User: The target is a TfoX N-terminal domain-containing protein from Alphaproteobacteria.

Target sequence: MSHDTPPNAVSAKTNPVQLFLQNVFVSDPRVTTPAYRSARFGSNGFKIGGKVFAMEWQGALAVKLPAQRVCDLAVKGTGTPLQMGNRRMKEWLVTEDQATWPALAMEARDHMILLHGSC

Starting nanobody, numbered sequentially along the chain: QVQLVESGGGLVRTGGSLRLSCAASGSSFSFYYMKWYRQAPGLQREWIATIFSNGFTMYASSVEGRFTGSRENEETVYLYLNNLEPEDTAVYYCEVRDKRRRRDYWGQGTQVTVSS

Modelled complex:
Amino acid sequence: MSHDTPPNAVSAKTNPVQLFLQNVFVSDPRVTTPAYRSARFGSNGFKIGGKVFAMEWQGALAVKLPAQRVCDLAVKGTGTPLQMGNRRMKEWLVTEDQATWPALAMEARDHMILLHGSC
Amino acid sequence: QVQLVESGGGLVRTGGSLRLSCAASGSSFSFYYMKWYRQAPGLQREWIATIFSNGFTMYASSVEGRFTGSRENEETVYLYLNNLEPEDTAVYYCEVRDKRRRRDYWGQGTQVTVSS
């Protein structure tokens, strides 16, 4: 039971991925942090220009990268493509390896910034 | 042009403590984070801690509660090793993620030896 505490606030204290993302991006004004979590995909995500680039997924870090980059990282064993039911999300890499989190999160942020800069 | 020097290693008995330091220098140097790794003979390198420029730290489960990382300044981090055990014997390396160059650099390492 959630003890009647709606809405579901995102908490860093019980979620090491959330704590990590909050701290790594705390001083970046381009990054919007999540306030509330819902059942919708990406509702707990960190965003640039309204687009999610990093989030917690089932206890692991999920980051949005180009599909070829996700494939390359998966071949190296760094992580796996995000699986949502029967669907692989080709542009999302999931990893439980905390050593890789800083580099991957910053790469995903830079990727999302580049997509915005193309306008 | 970024140089890293680890220091503070040595020989200690089980239960002892050491303070390691990692000093980075270079023209226009600034970091997002510094990491500590270690490598024991015959084993792969093991990530043990990350210290961010804002002081936030992360630890591998194998050392959490015994090791403490801290940031001294823009160029120097420490790793306090407490309650050392023989399994902590390794060469300890630091790695830095340079903010401007977006590259990783690492040093030569410092030896920690824990005797029973």

Every structure and effect on binding here is computed, not measured.

Would K35R with F56L in the binder be a gain or a loss for binding?

Expert: A predicted loss. CDR1 keeps a positive charge and CDR2 gives up an aromatic ring, but neither design has a reliable placement on the target, so contacts cannot explain the result. The starting design remains the template for further changes.

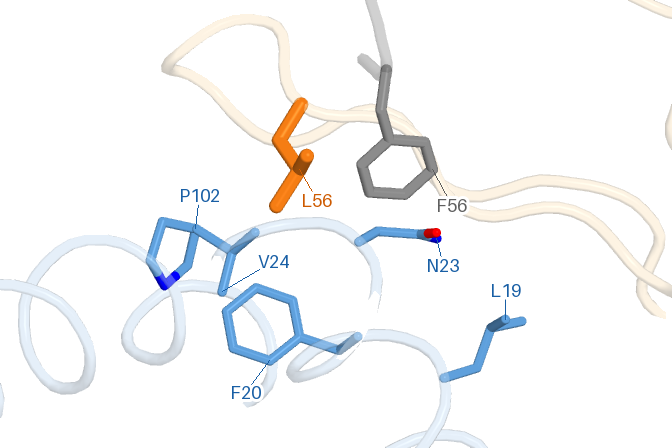
F56L is shown with target L19, F20, N23, V24 and P102, with the old side chain gray, the new one orange and target residues blue. These views use one predicted model apiece and draw its polar contacts as dashes; only those that persist from model to model count as bonds in the text.

User: Does F52G with F56L strengthen the binder's hold on the target?

Expert: No, predicted binding gets weaker. CDR2 loses two rings that could bury hydrophobic surface, though with both placements uncertain, that explanation is tentative. The template stays.

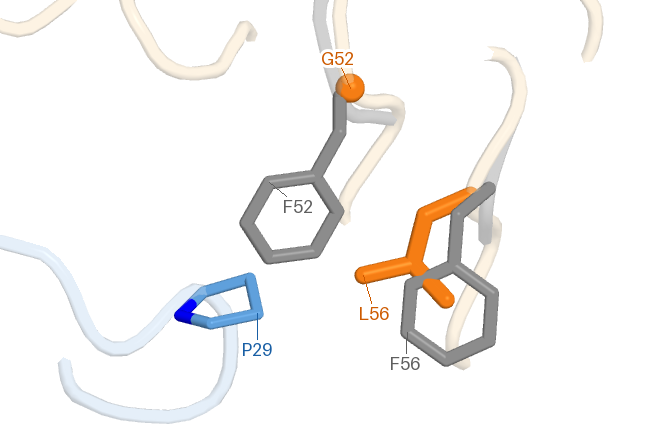
F52G and F56L appear with target P29, with the old binder laid onto the new pose.

User: True or false: Y32N with N54D would cost the binder some binding.

Expert: True, binding is predicted to fall. A CDR1 ring becomes a small amide and CDR2 gains a negative charge. There is still no dependable pose to interpret, and neither change is kept.

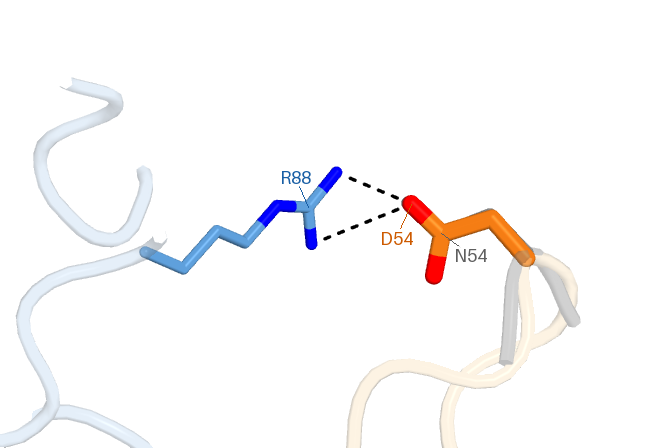
N54D appears with target R88, with the old binder laid onto the new pose.

User: Would K99T be a gain or a loss?

Expert: A predicted gain, and this variant becomes the template. The binder now takes a definite position, yet its T99, in CDR3, makes no consistent target contact. Removing the long, charged lysine may help indirectly.

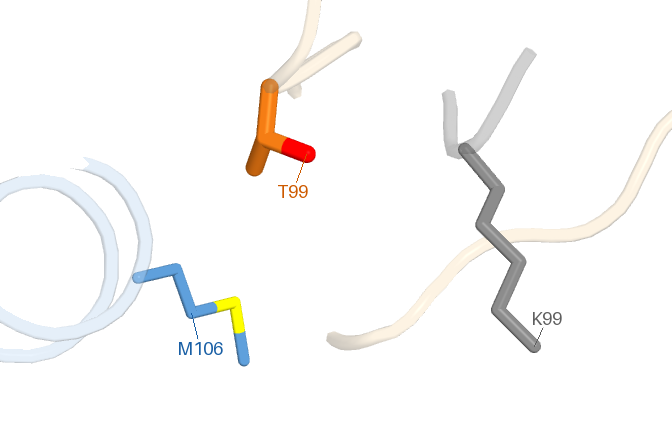
K99T appears with target M106, with the old binder laid onto the new pose.

User: Does K35W with R102E strengthen binding?

Expert: No, predicted binding gets much weaker. In the template, K35 hydrogen-bonds to the backbone of target A99, while R102 in CDR3 forms a salt bridge with target E107 near the like-charged target R69. The variant cannot be placed reliably and is dropped. Tryptophan may crowd the site, or glutamate may repel E107.

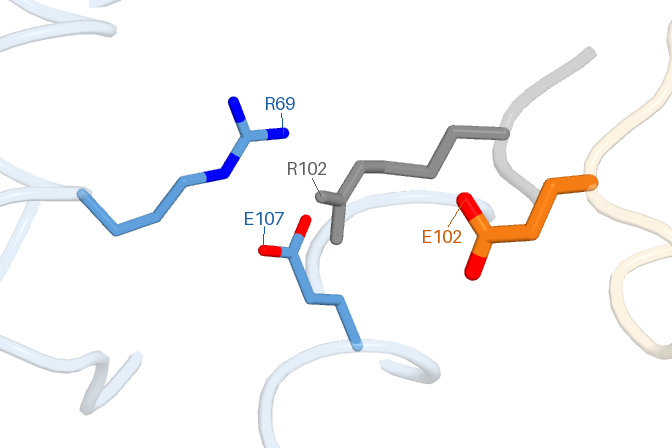
R102E is laid onto the earlier pose beside target R69 and E107.

User: True or false: F29Y with F31L would cost some binding.

Expert: False; the predicted gain is large, and both changes join the template. Neither CDR1 position consistently touches the target, before or after. Elsewhere, binder Y32 gains a hydrogen bond to the backbone of target V24, and binder M58 settles against target W101. The pair may act by adjusting how the loops sit.

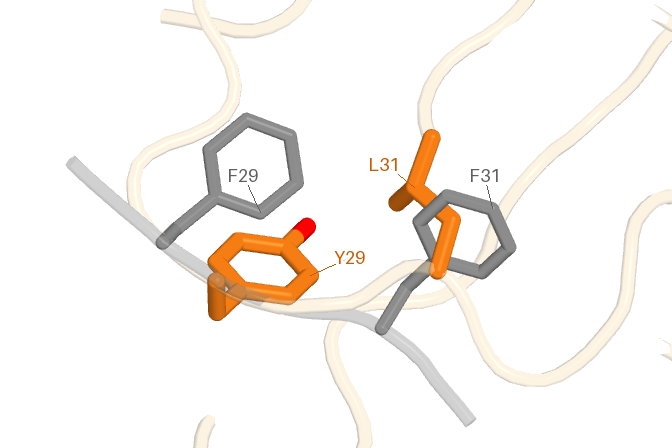
F29Y and F31L are shown, with no target residue close enough to draw.

User: Would F52L with N54G be a gain or a loss?

Expert: A predicted loss, so the template stands. Binder F52 rests against target F20, V24 and P102; leucine keeps F20 and V24 but trades P102 for N23. Glycine loses the hydrogen bond from binder N54 to the backbone of target N23. The binder also shifts, and its Y32 loses the bond to target V24. Either change could be responsible.

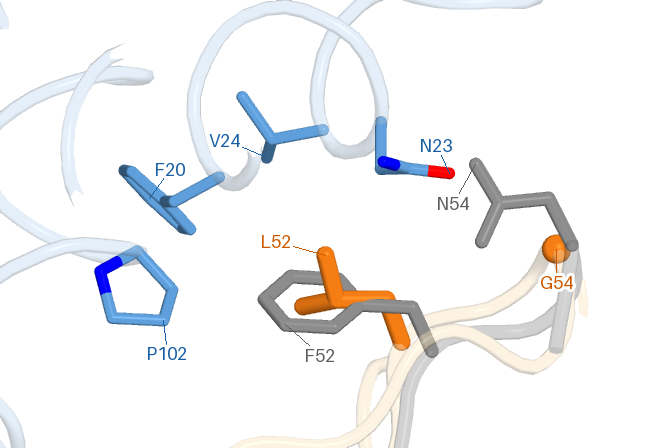
F52L and N54G appear with target F20, N23, V24 and P102, with the old binder laid onto the new pose.

User: Does R97Y with R102S tighten the binder's hold?

Expert: No, modelled binding weakens, and both CDR3 arginines stay. Binder position 97 only grazes target A103 with either side chain. S102 removes the positive charge near target R69 but also the salt bridge to target E107, which may be a poor trade.

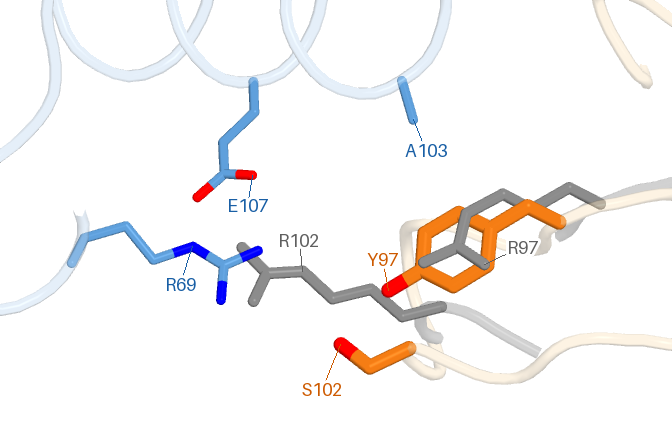
R97Y and R102S are shown with target R69, A103 and E107.

User: True or false: Y33V with F56S would cost some binding.

Expert: True, and the predicted loss is large. Template Y33 lies against target P102 and M106, while template F56 covers target L19, F20 and N23. The smaller replacements probably cannot fill these mostly nonpolar patches. The variant has no trustworthy pose and is set aside.

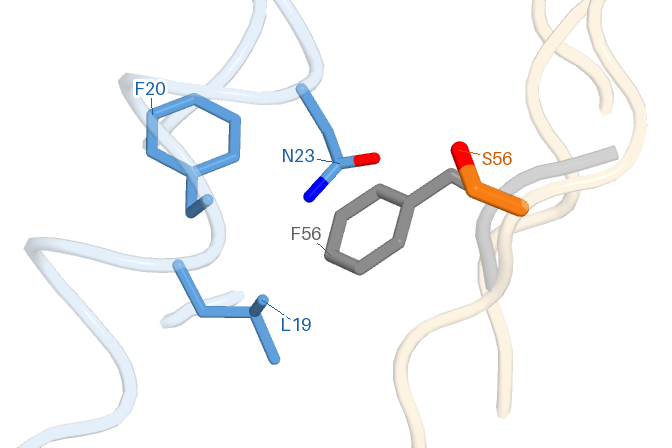
F56S is laid onto the earlier pose beside target L19, F20 and N23.

User: Would Y33G with N54P be a gain or a loss?

Expert: A large predicted loss, so neither is kept. Glycine removes the ring that meets target P102 and M106, and proline cannot donate a hydrogen bond to the backbone of target N23. Both could also distort their loops, and the placement becomes uncertain.

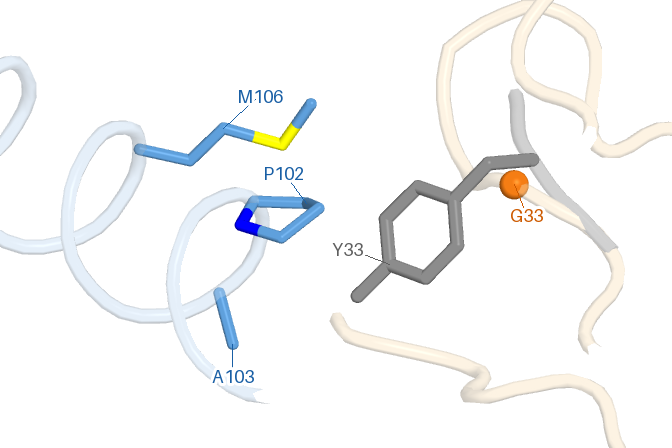
Y33G is laid onto the earlier pose beside target P102, A103 and M106.

User: Does F56P alone strengthen binding?

Expert: No, predicted binding is far weaker, and the template keeps F56. The binder no longer docks convincingly, and this time a single change is responsible. The cause could be lost packing against target L19, F20 and N23, proline's constraint on the CDR2 backbone, or both.

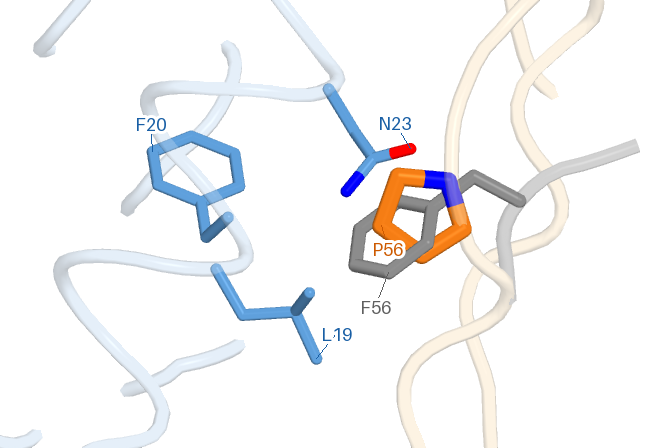
F56P is laid onto the earlier pose beside target L19, F20 and N23.

User: True or false: Y32F with K35L would cost some binding.

Expert: False; predicted binding improves, making this the template. Binder F32 still touches target V24 and M106, though the hydrogen bond to V24 is gone. Binder L35 nestles against target A99 in place of lysine's backbone bond. Binder R97 now bonds to that backbone, and binder T99 reaches target A103. Nonpolar side chains may suit this surface because they avoid burying a hydroxyl or a charge, but neither change can be credited alone.

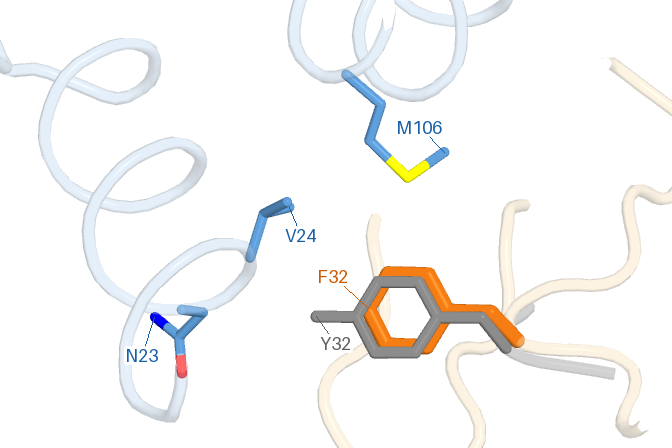
Y32F is shown with target N23, V24 and M106.

User: Would M58S with R102D be a gain or a loss?

Expert: A large predicted loss, leaving the template unchanged. Its M58, in CDR2, spans target F20, Q98 and W101, which serine is probably too short to do. Its R102 lies near target R69, now without the E107 salt bridge. Aspartate might attract R69, but any such benefit fails to rescue the pair, and the pose becomes unreliable.

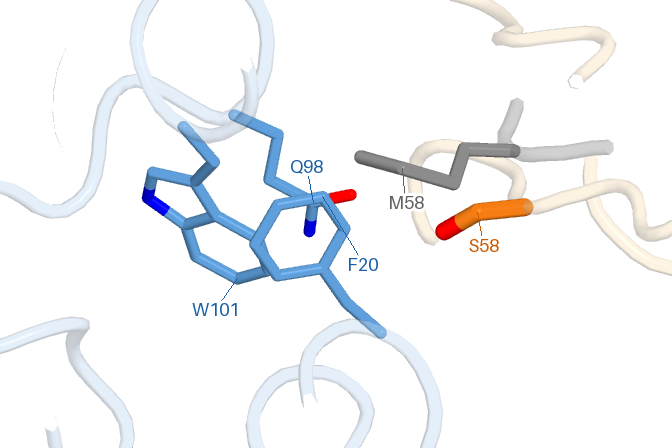
M58S is shown with target F20, Q98 and W101.

User: Does F56I with R102W strengthen the binder's hold?

Expert: No, computed binding drops sharply, and both are discarded. Branched isoleucine may fit target L19, F20 and N23 less well than a flat ring, while tryptophan swaps charge for bulk near target R69. With no clear placement for the variant, both explanations remain guesses.

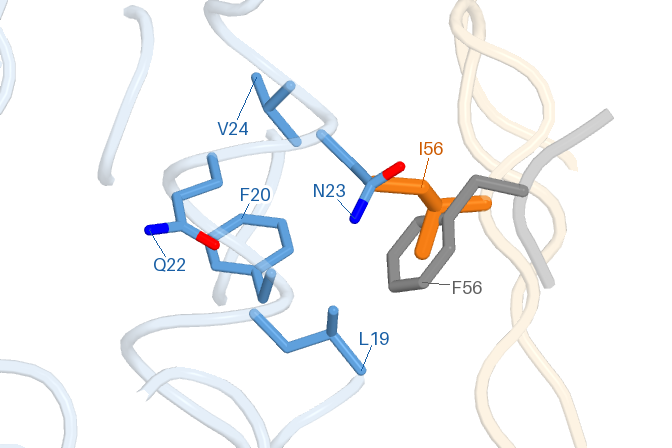
F56I is laid onto the earlier pose beside target L19, F20, Q22, N23 and V24.

User: True or false: Y33M would cost some binding.

Expert: True, much of the predicted binding is lost, so binder Y33 stays. This change alone leaves the docking uncertain. Methionine is hydrophobic but flexible, which suggests that target P102 and M106 favor tyrosine's broad, rigid ring.

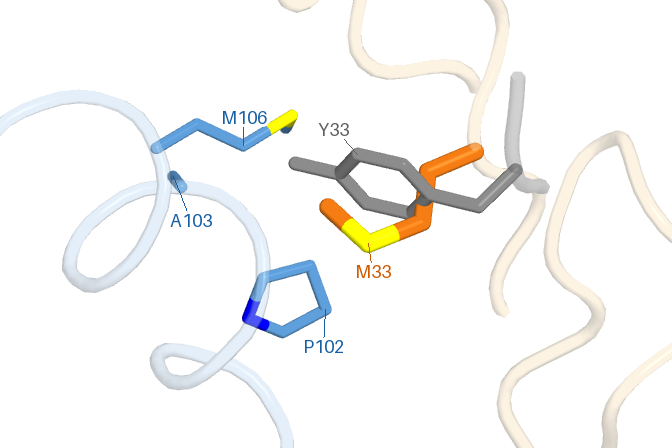
Y33M is laid onto the earlier pose beside target P102, A103 and M106.

User: Would R97V with T99L be a gain or a loss?

Expert: A large predicted loss. Valine's side chain cannot replace the hydrogen bond from binder R97 to the backbone of target A99, and leucine may be too bulky where binder T99 meets target A103. The variant lacks a dependable pose, and the template holds.

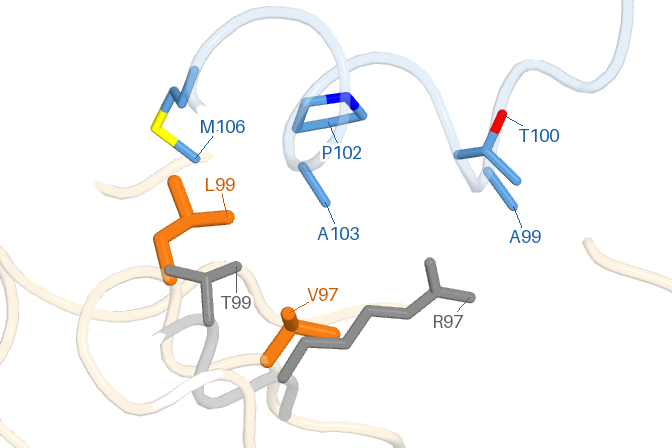
R97V and T99L are laid onto the earlier pose beside target A99, T100, P102, A103 and M106.

User: Does N54Y with F56Y strengthen binding?

Expert: No, predicted binding gets much weaker, and neither is adopted. Binder Y54 leans on target N23 and hydrogen-bonds to the backbones of both N23 and V24, while binder Y56 retains the contacts with target L19, F20 and N23. Binder T99 loses touch with target A103, but the contacts do not readily explain so large a drop.

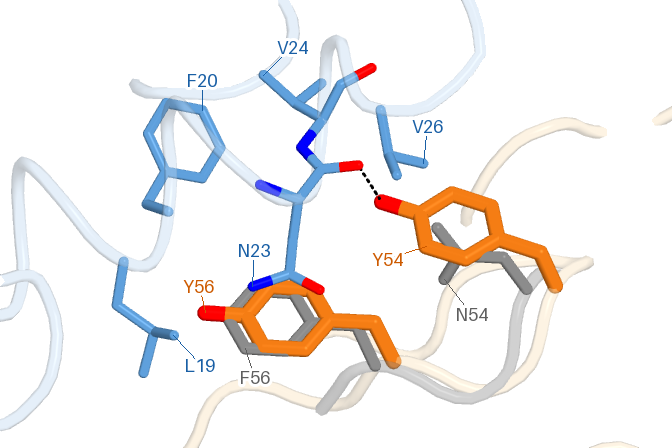
N54Y and F56Y are shown with target L19, F20, N23, V24 and V26.

User: Which design is best overall?

Expert: The template carrying F29Y, F31L, Y32F, K35L and K99T. It has a confidently modelled interface and is predicted to bind far better than the start.

Final sequence: QVQLVESGGGLVRTGGSLRLSCAASGSSYSLFYMLWYRQAPGLQREWIATIFSNGFTMYASSVEGRFTGSRENEETVYLYLNNLEPEDTAVYYCEVRDTRRRRDYWGQGTQVTVSS

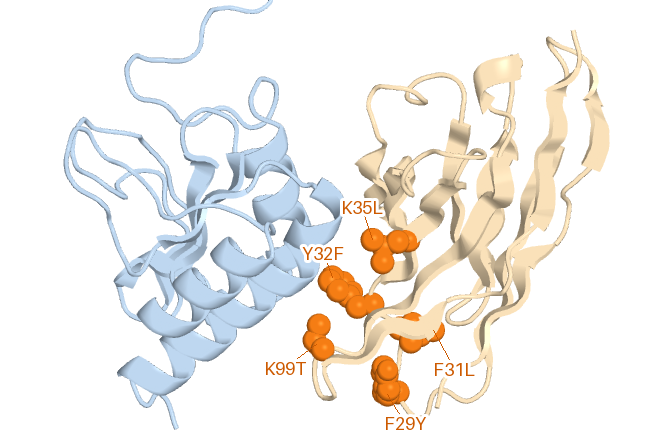
The whole final complex shows the target in pale blue, the binder in pale orange and side chains that differ from the start as orange spheres.

User: What does this target want from a binder?

Expert: The predictions favor aromatic and other nonpolar side chains over a mostly helical surface. Binder F32 and Y33 cover target V24, P102 and M106, while binder F52 and F56 gather around target F20. Binder M58 reaches target W101, and binder L35 and framework W47 meet target A99.

They also favor hydrogen-bond donors at binder 54 and 97, where asparagine and arginine engage the backbones of target N23 and A99, and threonine over lysine at binder 99. The binder's Y29 and L31 help as a pair without steady contact.

The clearest things to avoid are methionine at binder 33 and proline at 56, each unfavorable alone. Paired changes also argue, less directly, against shrinking binder F52, F56 or M58, or replacing N54 or R97. Even binder R102, despite the like charge nearby, is best left in place on this evidence, since every variant replacing it is predicted to bind more weakly.